Interviewer: The target is an archaeal RelE/ParE family toxin from a type II toxin-antitoxin system: MTKYEIYLEHRAAKQLRRLRGEIQSRIVESLRILGEHGFTARLNIKKLRGYRNHYRLRIGEYRILFEFVRPRRIIVYAILHRRRAYSTDVDKAT

The starting binder is a nanobody of 122 residues: EVQLVESGGGLVQAGGSLRLFCAASGFTFSSYVMAWLRQAPGKRREWVAMISSNGDASYADSVKDRFTISRDNAKNTVSLQMNSLKPEDTAIYFCAASRIYGGNIEKNADHWGQGTQVTVSS

This is the structural model for those sequences.
């Protein structure tokens, strides 16, 4: 009984594939938790300012950008290192 | 206990067809992305086809237009119809389940079957 369906857009899937195995596994595990349990306190999630239903999940030096789409879909559209995420202002959300 | 059990493998001549089946139990099948992967001798495991919980399918370029993945959520099965088989399709084929569509499934699947051998003779 999953709470959300997790989809990676093409760009995010490519970004994930290029990561080292350890960080890739940590990101995937966190996305599994998000899909199964939702917006749990175990996950470092913030809402992005200026965007409707857009969020950032922090894992180590990486930021996972996603949109919540009704009724139960999470679409991951970017996986960025914090330095590139910072230049796009995603770390300054909420 | 989660189980994925593949069947339908065997020996077939080039140009022939096979249909693989995977029976799933021990998890909420309809909530998972299902996939077929393969591993040829001396090679890395590679994804072949995947199908989302809604039935959206995608394929590796090497099998596109020859293979068709499908699922039956009422019977908890996924199948792979393999047409126009080539010797390079020879491999052990694995059924896999993942919560994440598009996330490097060859490394990150949640559940794996034992595999079924497909051998395509020239």
């Amino acid at each position: 009984m999953t709470k959300y369906e997790i989809y990676l857009e093409h760009r995010a899937a490519k970004q994930l594939r290029r990561l080292r195995g350890e960080i890739q596994s940590r990101i995937v595990e966190s996305l599994r938790i998000l899909g199964e349990h939702g917006f749990t306190a175990r996950l470092n999630i913030k809402k992005l300012r200026g965007y409707r239903n857009h969020y950032r999940l922090r894992i180590g030096e990486y930021r996972i950008l996603f949109e919540f789409v009704r009724p139960r879909r999470i679409i991951v559209y970017a996986i960025l290192h914090r330095r590139r995420a910072y230049s796009t202002d995603v770390d300054k959300a909420t | 206990e989660v189980q994925l059990v593949e069947s339908g493998g065997g020996l077939v001549q080039a140009g022939g067809s096979l249909r693989l089946f995977c029976a799933a139990s021990g998890f909420t099948f309809s909530s998972y992305v299902m996939a077929w992967l393969r591993q040829a001798p001396g090679k890395r495991r590679e994804w072949v086809a995947m199908i989302s919980s809604n039935g959206d399918a995608s394929y590796a370029d090497s099998v596109k237009d020859r293979f068709t993945i499908s699922r039956d959520n009422a019977k908890n099965t996924v199948s792979l119809q393999m047409n126009s088989l080539k010797p390079e399709d020879t491999a052990i084929y694995f059924c896999a389940a993942s919560r994440i569509y598009g996330g490097n499934i060859e490394k990150n699947a949640d559940h794996w079957g034992q595999g079924t051998q497909v051998t395509v003779s020239s």

Where do they meet?

Designer: The site spans target strand residues E5 to L8 and R73, and a helical surface including L16, R17, Q24, V28 and R32. The binder's CDR2 loop rests against target Y7, while CDR3 pairs with the strand and reaches the helices. Numbering is sequential along each chain, not an antibody scheme. All structures and outcomes here are computed predictions, not measurements.

Interviewer: The first step is K107->Y, at a CDR3 lysine that only grazes target Q24. Does it strengthen binding?

Designer: No, predicted binding gets weaker, and the variant has no reliable placement. So faint an original contact does not explain the loss. The starting design remains the current lead.

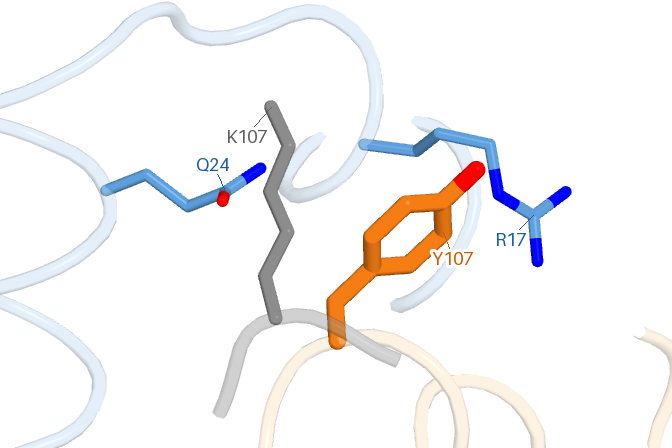
Binder K107->Y near target R17 and Q24, with the old side chain gray, the new one orange and target residues blue. Here and below, any dashes link polar atoms that lie close in one sampled model; the text follows the consensus of the predictions, so the two can differ.

Interviewer: Binder Y101 in CDR3 lies against target Y7 and forms backbone hydrogen bonds with I6 and L8. Suppose Y101->F were present. Would the binder be poorer?

Designer: No, it is predicted to be about as good, so the current lead stands. Phenylalanine keeps those contacts, suggesting the hydroxyl is dispensable. Binder R99, I100 and N104 gain contacts with target R32, L8 and R17 respectively, without evident benefit.

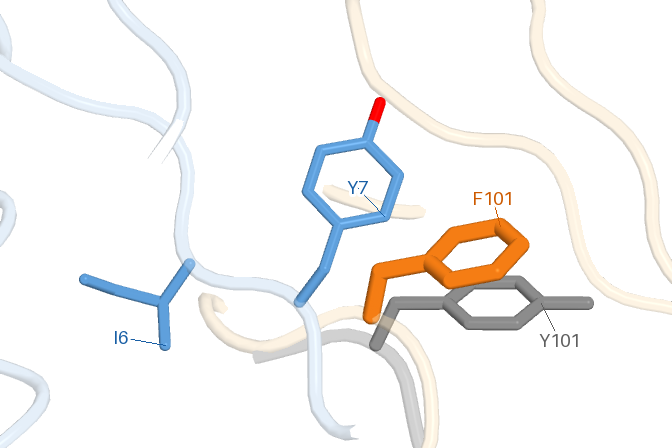
Binder Y101->F beside target I6 and Y7.

Interviewer: Binder N104, also in CDR3, hydrogen-bonds to target Q24. How does N104->S alter the interaction?

Designer: The modelled interaction is diminished, with no dependable arrangement of the complex. Serine may be too short to reach the helix, and asparagine stays.

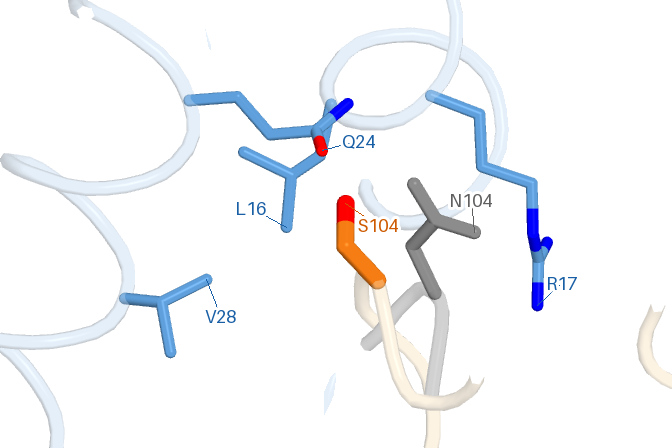
Binder N104->S among target L16, R17, Q24 and V28.

Interviewer: In CDR2, binder N54 just brushes target E5, Y7 and R73. Does N54->S improve the fit?

Designer: Yes, predicted binding improves, and this becomes the current lead. Serine hydrogen-bonds to target Y7 and R73, and binder N104 gains a hydrogen bond to target R17. The shorter side chain probably places its polar group at a better distance.

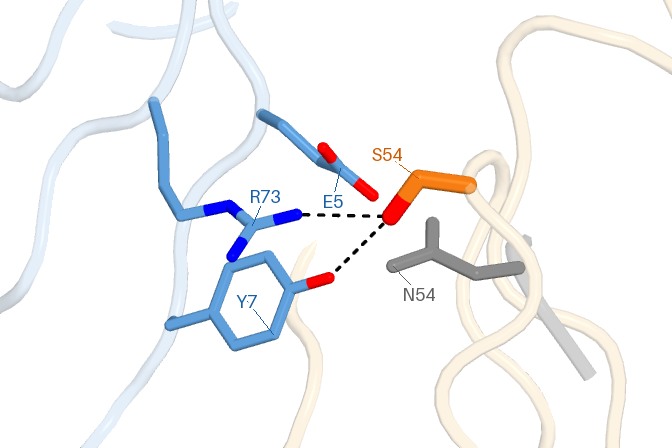
Binder N54->S beside target E5, Y7 and R73.

Interviewer: Is S54->D, replacing that serine bonded to target Y7 and R73, bad news?

Designer: Yes, very bad news for predicted binding, and no convincing complex emerges. Aspartate might pair with target R73, but repulsion from nearby E5 could outweigh that. Serine is kept.

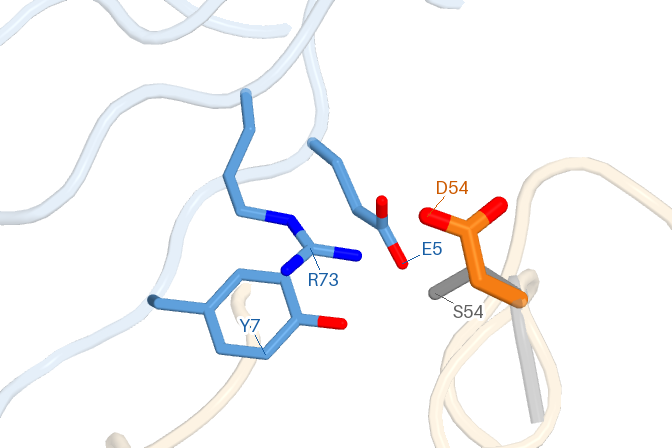
Binder S54->D, laid onto the earlier pose, with target E5, Y7 and R73.

Interviewer: Binder I100 in CDR3 nestles against target I6 and L8. Rate I100->P.

Designer: Harmful, the prediction suggests, so isoleucine stays. The binding geometry becomes uncertain. Proline probably gives up hydrophobic contact and constrains the backbone just beside the strand pairing.

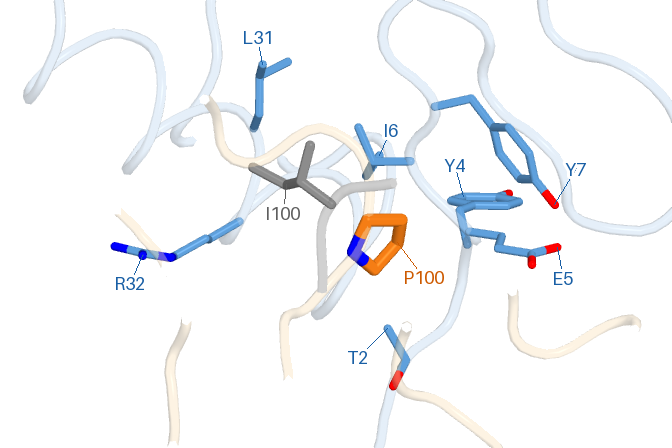
Binder I100->P, overlaid on the earlier pose, with target residues including I6, Y7, L31 and R32.

Interviewer: Back at binder S54 and its bonds to target Y7 and R73, does S54->Y strengthen binding?

Designer: No, binding is expected to weaken, and the binder cannot be placed with confidence. The ring may crowd this polar corner. Serine, the smallest residue tried here, remains.

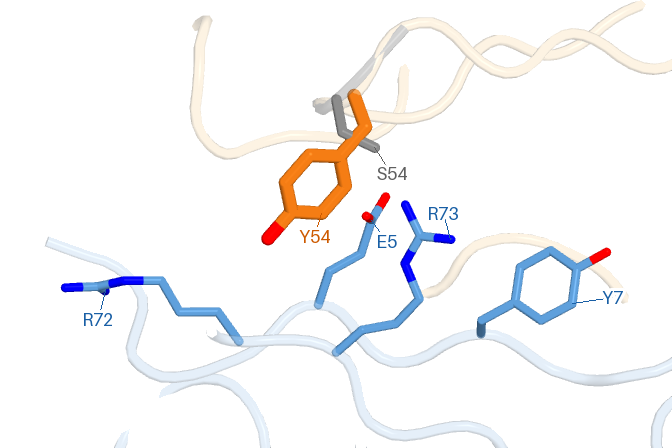
Binder S54->Y near target E5, Y7, R72 and R73.

Interviewer: Binder D56 in CDR2 hydrogen-bonds to target Y7 and forms a salt bridge with R73. With D56->G, would the binder be poorer?

Designer: Yes, far poorer in the prediction, with no trustworthy pose. Glycine has no side chain for either interaction and may also loosen the loop. The current lead keeps aspartate.

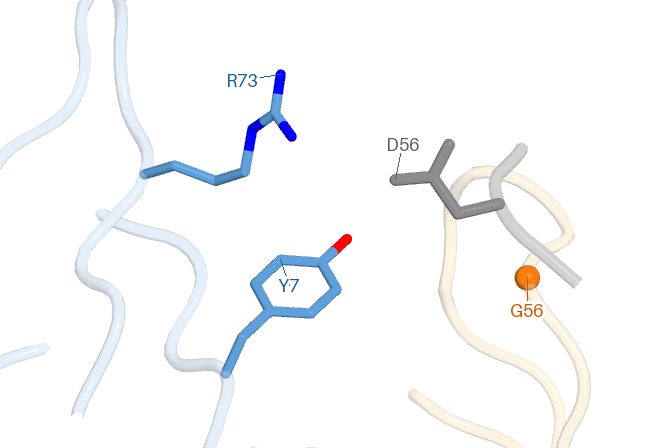
Binder D56->G facing target Y7 and R73.

Interviewer: Binder Y101 still pairs with target I6 and L8 and leans on Y7. State how Y101->S alters the interaction.

Designer: The computed interaction is greatly diminished, and the replacement is dropped. No clear binding mode appears. Serine could make the same backbone bonds, so the ring probably matters, covering target Y7 and steadying the pairing.

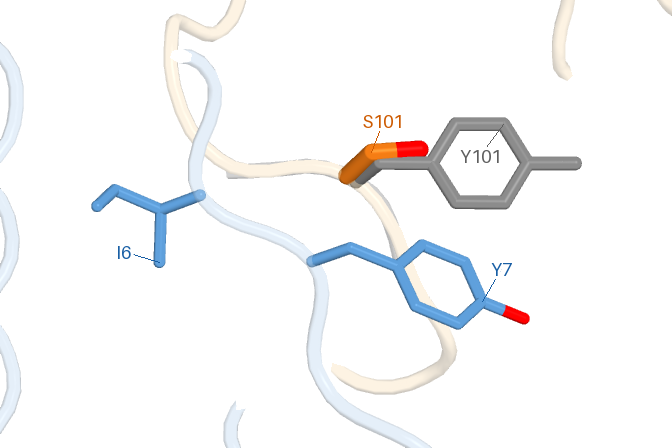
Binder Y101->S beside target I6 and Y7.

Interviewer: Binder A109 in CDR3 lightly contacts target R32. Does A109->E improve complementarity?

Designer: No, predicted binding worsens sharply and the placement is unreliable, so alanine stays. A nearby arginine does not guarantee a salt bridge: glutamate may lack room, or repel neighboring binder D110.

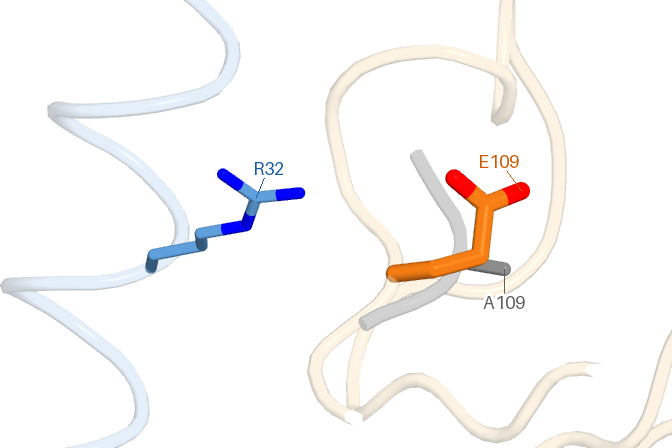
Binder A109->E near target R32.

Interviewer: That neighbor, D110, forms a salt bridge with target R32. Is D110->Y bad news?

Designer: Yes, modelled binding is far worse, and the complex is poorly defined. Tyrosine cannot supply the negative charge, which is the likely cause. Aspartate is retained.

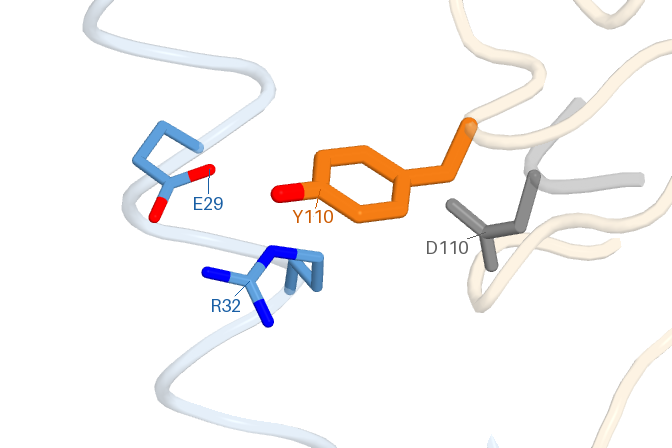
Binder D110->Y near target E29 and R32.

Interviewer: Binder Y101 holds target I6, Y7 and L8 as before. Rate Y101->F now that binder S54 is present.

Designer: Beneficial, by prediction, and it joins the current lead. The ring packing and backbone bonds persist, while binder S54 gains a hydrogen bond to target E5. Since this replacement is neutral in the starting design, its value seems to depend on the residue at binder position 54.

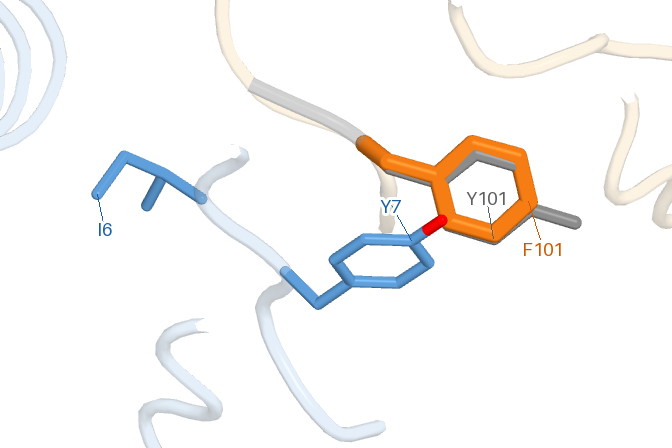
Binder Y101->F against target I6 and Y7.

Interviewer: Binder N104 now hydrogen-bonds to the backbone of target A13, and both bonds to and rests against R17. Does N104->H strengthen binding?

Designer: No, predicted binding gets much weaker, so the current lead is unchanged. Histidine touches target L16 and R17 and bonds to the R17 backbone. However, binder S54 loses its bond to target R73, and binder N108 leaves target V28. Accommodating histidine may shift the rest of the interface.

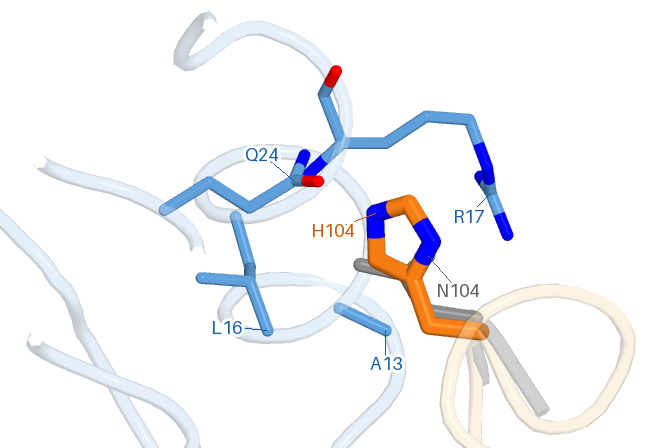
Binder N104->H among target A13, L16, R17 and Q24.

Interviewer: Suppose the same asparagine, by target A13 and R17, takes N104->Y instead. Would the binder be poorer?

Designer: No, it is predicted to be far better, and becomes the current lead. Tyrosine fits against target L8, L16, R17, Q24 and V28 and hydrogen-bonds to Q24. Target R17 also gains a hydrogen bond with the binder's G103 backbone and a salt bridge with its E106. The larger ring apparently fills a partly hydrophobic hollow that serine, asparagine and histidine cannot span.

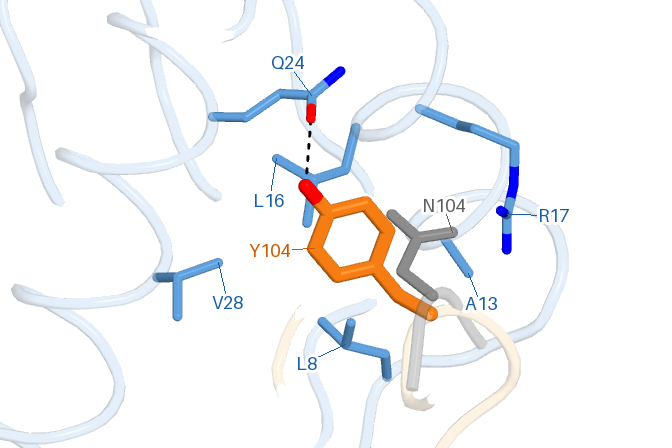
Binder N104->Y among target L8, A13, L16, R17, Q24 and V28.

Interviewer: Binder S53 in CDR2 hydrogen-bonds to target E5. How does S53->N alter the interaction?

Designer: The predicted interaction is diminished, so serine stays. Asparagine still touches target E5 but loses the hydrogen bond, perhaps because its longer side chain misplaces the donor.

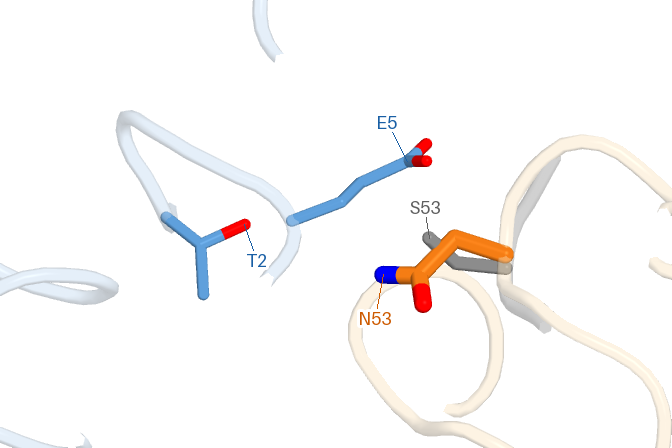
Binder S53->N near target T2 and E5.

Interviewer: Binder N108 in CDR3 sits against target V28 and bonds through its backbone to R32. Does N108->D improve complementarity?

Designer: No, computed binding worsens greatly, and asparagine is kept. Both contacts survive, but binder G103 loses target R17 and binder Y104 loses target L16. A close approach of like charges, binder R99 and target R32, also disappears. The local contacts leave the drop unexplained, though a charge beside hydrophobic target V28 may be costly.

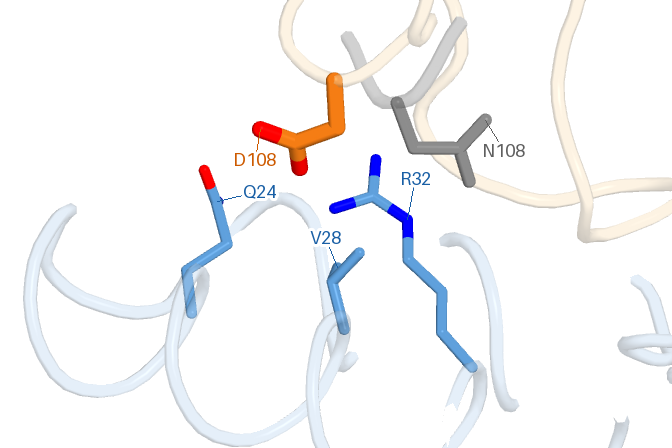
Binder N108->D beside target Q24, V28 and R32.

Interviewer: In CDR3, the backbone of binder G103 hydrogen-bonds to target R17. Is G103->K bad news?

Designer: Yes, very bad news for expected binding, so glycine stays. That bond remains, but binder S52, S54 and D56 each lose a contact with target Y7. Glycine may allow a loop shape that lets CDR2 and CDR3 engage together.

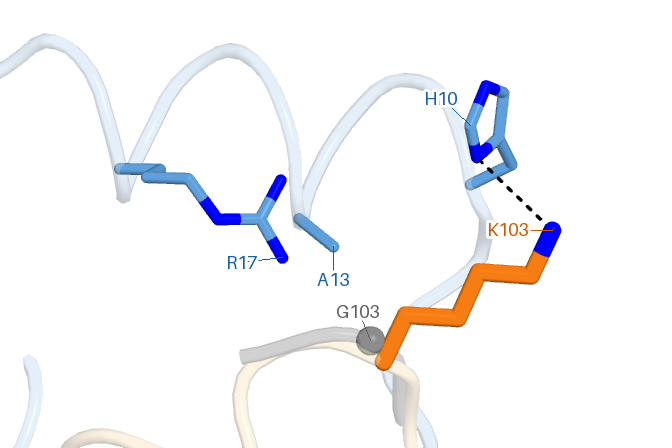
Binder G103->K near target H10, A13 and R17.

Interviewer: Binder S52 in CDR2 presses against target Y7 and hydrogen-bonds to it. Rate S52->N.

Designer: Very harmful, according to the prediction, which finds no secure placement. There is probably too little room for an amide against that ring. Serine remains.

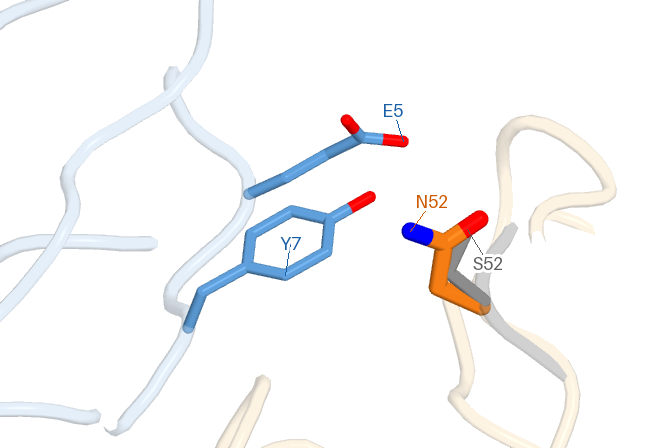
Binder S52->N, superimposed on the earlier pose, with target E5 and Y7.

Interviewer: Binder D110 still pairs with target R32. Does D110->W strengthen binding?

Designer: No, predicted binding gets far weaker, and the arrangement is uncertain. As with tyrosine, an aromatic ring seems no substitute for the salt bridge, so this step is not carried forward.

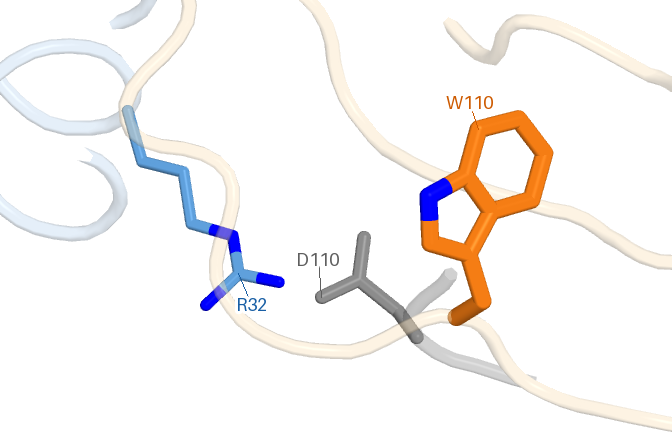
Binder D110->W, laid onto the earlier pose, with target R32.

Interviewer: Which design ranks best overall?

Designer: The one carrying N54->S, Y101->F and N104->Y: EVQLVESGGGLVQAGGSLRLFCAASGFTFSSYVMAWLRQAPGKRREWVAMISSSGDASYADSVKDRFTISRDNAKNTVSLQMNSLKPEDTAIYFCAASRIFGGYIEKNADHWGQGTQVTVSS

Its interface is modelled with confidence, and it is predicted to bind far better than the start.

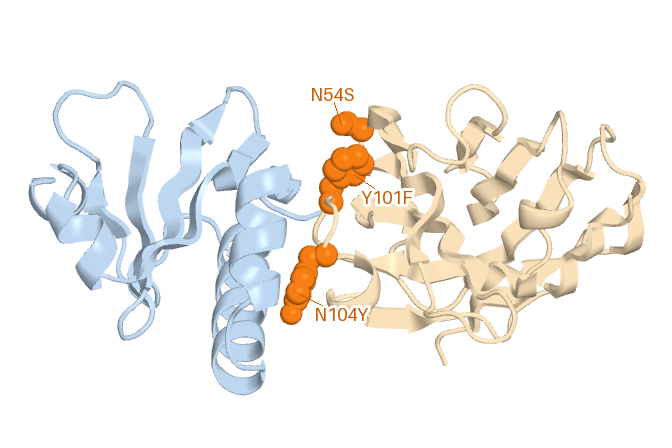
The whole final complex, with the target pale blue, the binder pale orange and side chains that differ from the start as orange spheres.

Interviewer: What does this target want from a binder?

Designer: The predictions favor a CDR3 with a hydrophobic center. Binder I100 meets target I6 and L31. An aromatic residue at 101, preferably phenylalanine when S54 is present, covers target Y7 while its backbone pairs with the strand. Tyrosine at 104 reaches from target L8 to the helices and bonds to Q24. Around these, binder E106 and D110 offer negative charges to target R17 and R32.

In CDR2, they favor small hydroxyl side chains at 52, 53 and 54 for target E5 and Y7, and aspartate at 56 for target R73.

On the binder, they argue against enlarging those serines, removing the acids at 56 or 110, or adding acids at 54, 108 or 109. They also disfavor proline at 100, serine at 101, serine or histidine at 104, tyrosine at 107, and lysine in place of the glycine at 103.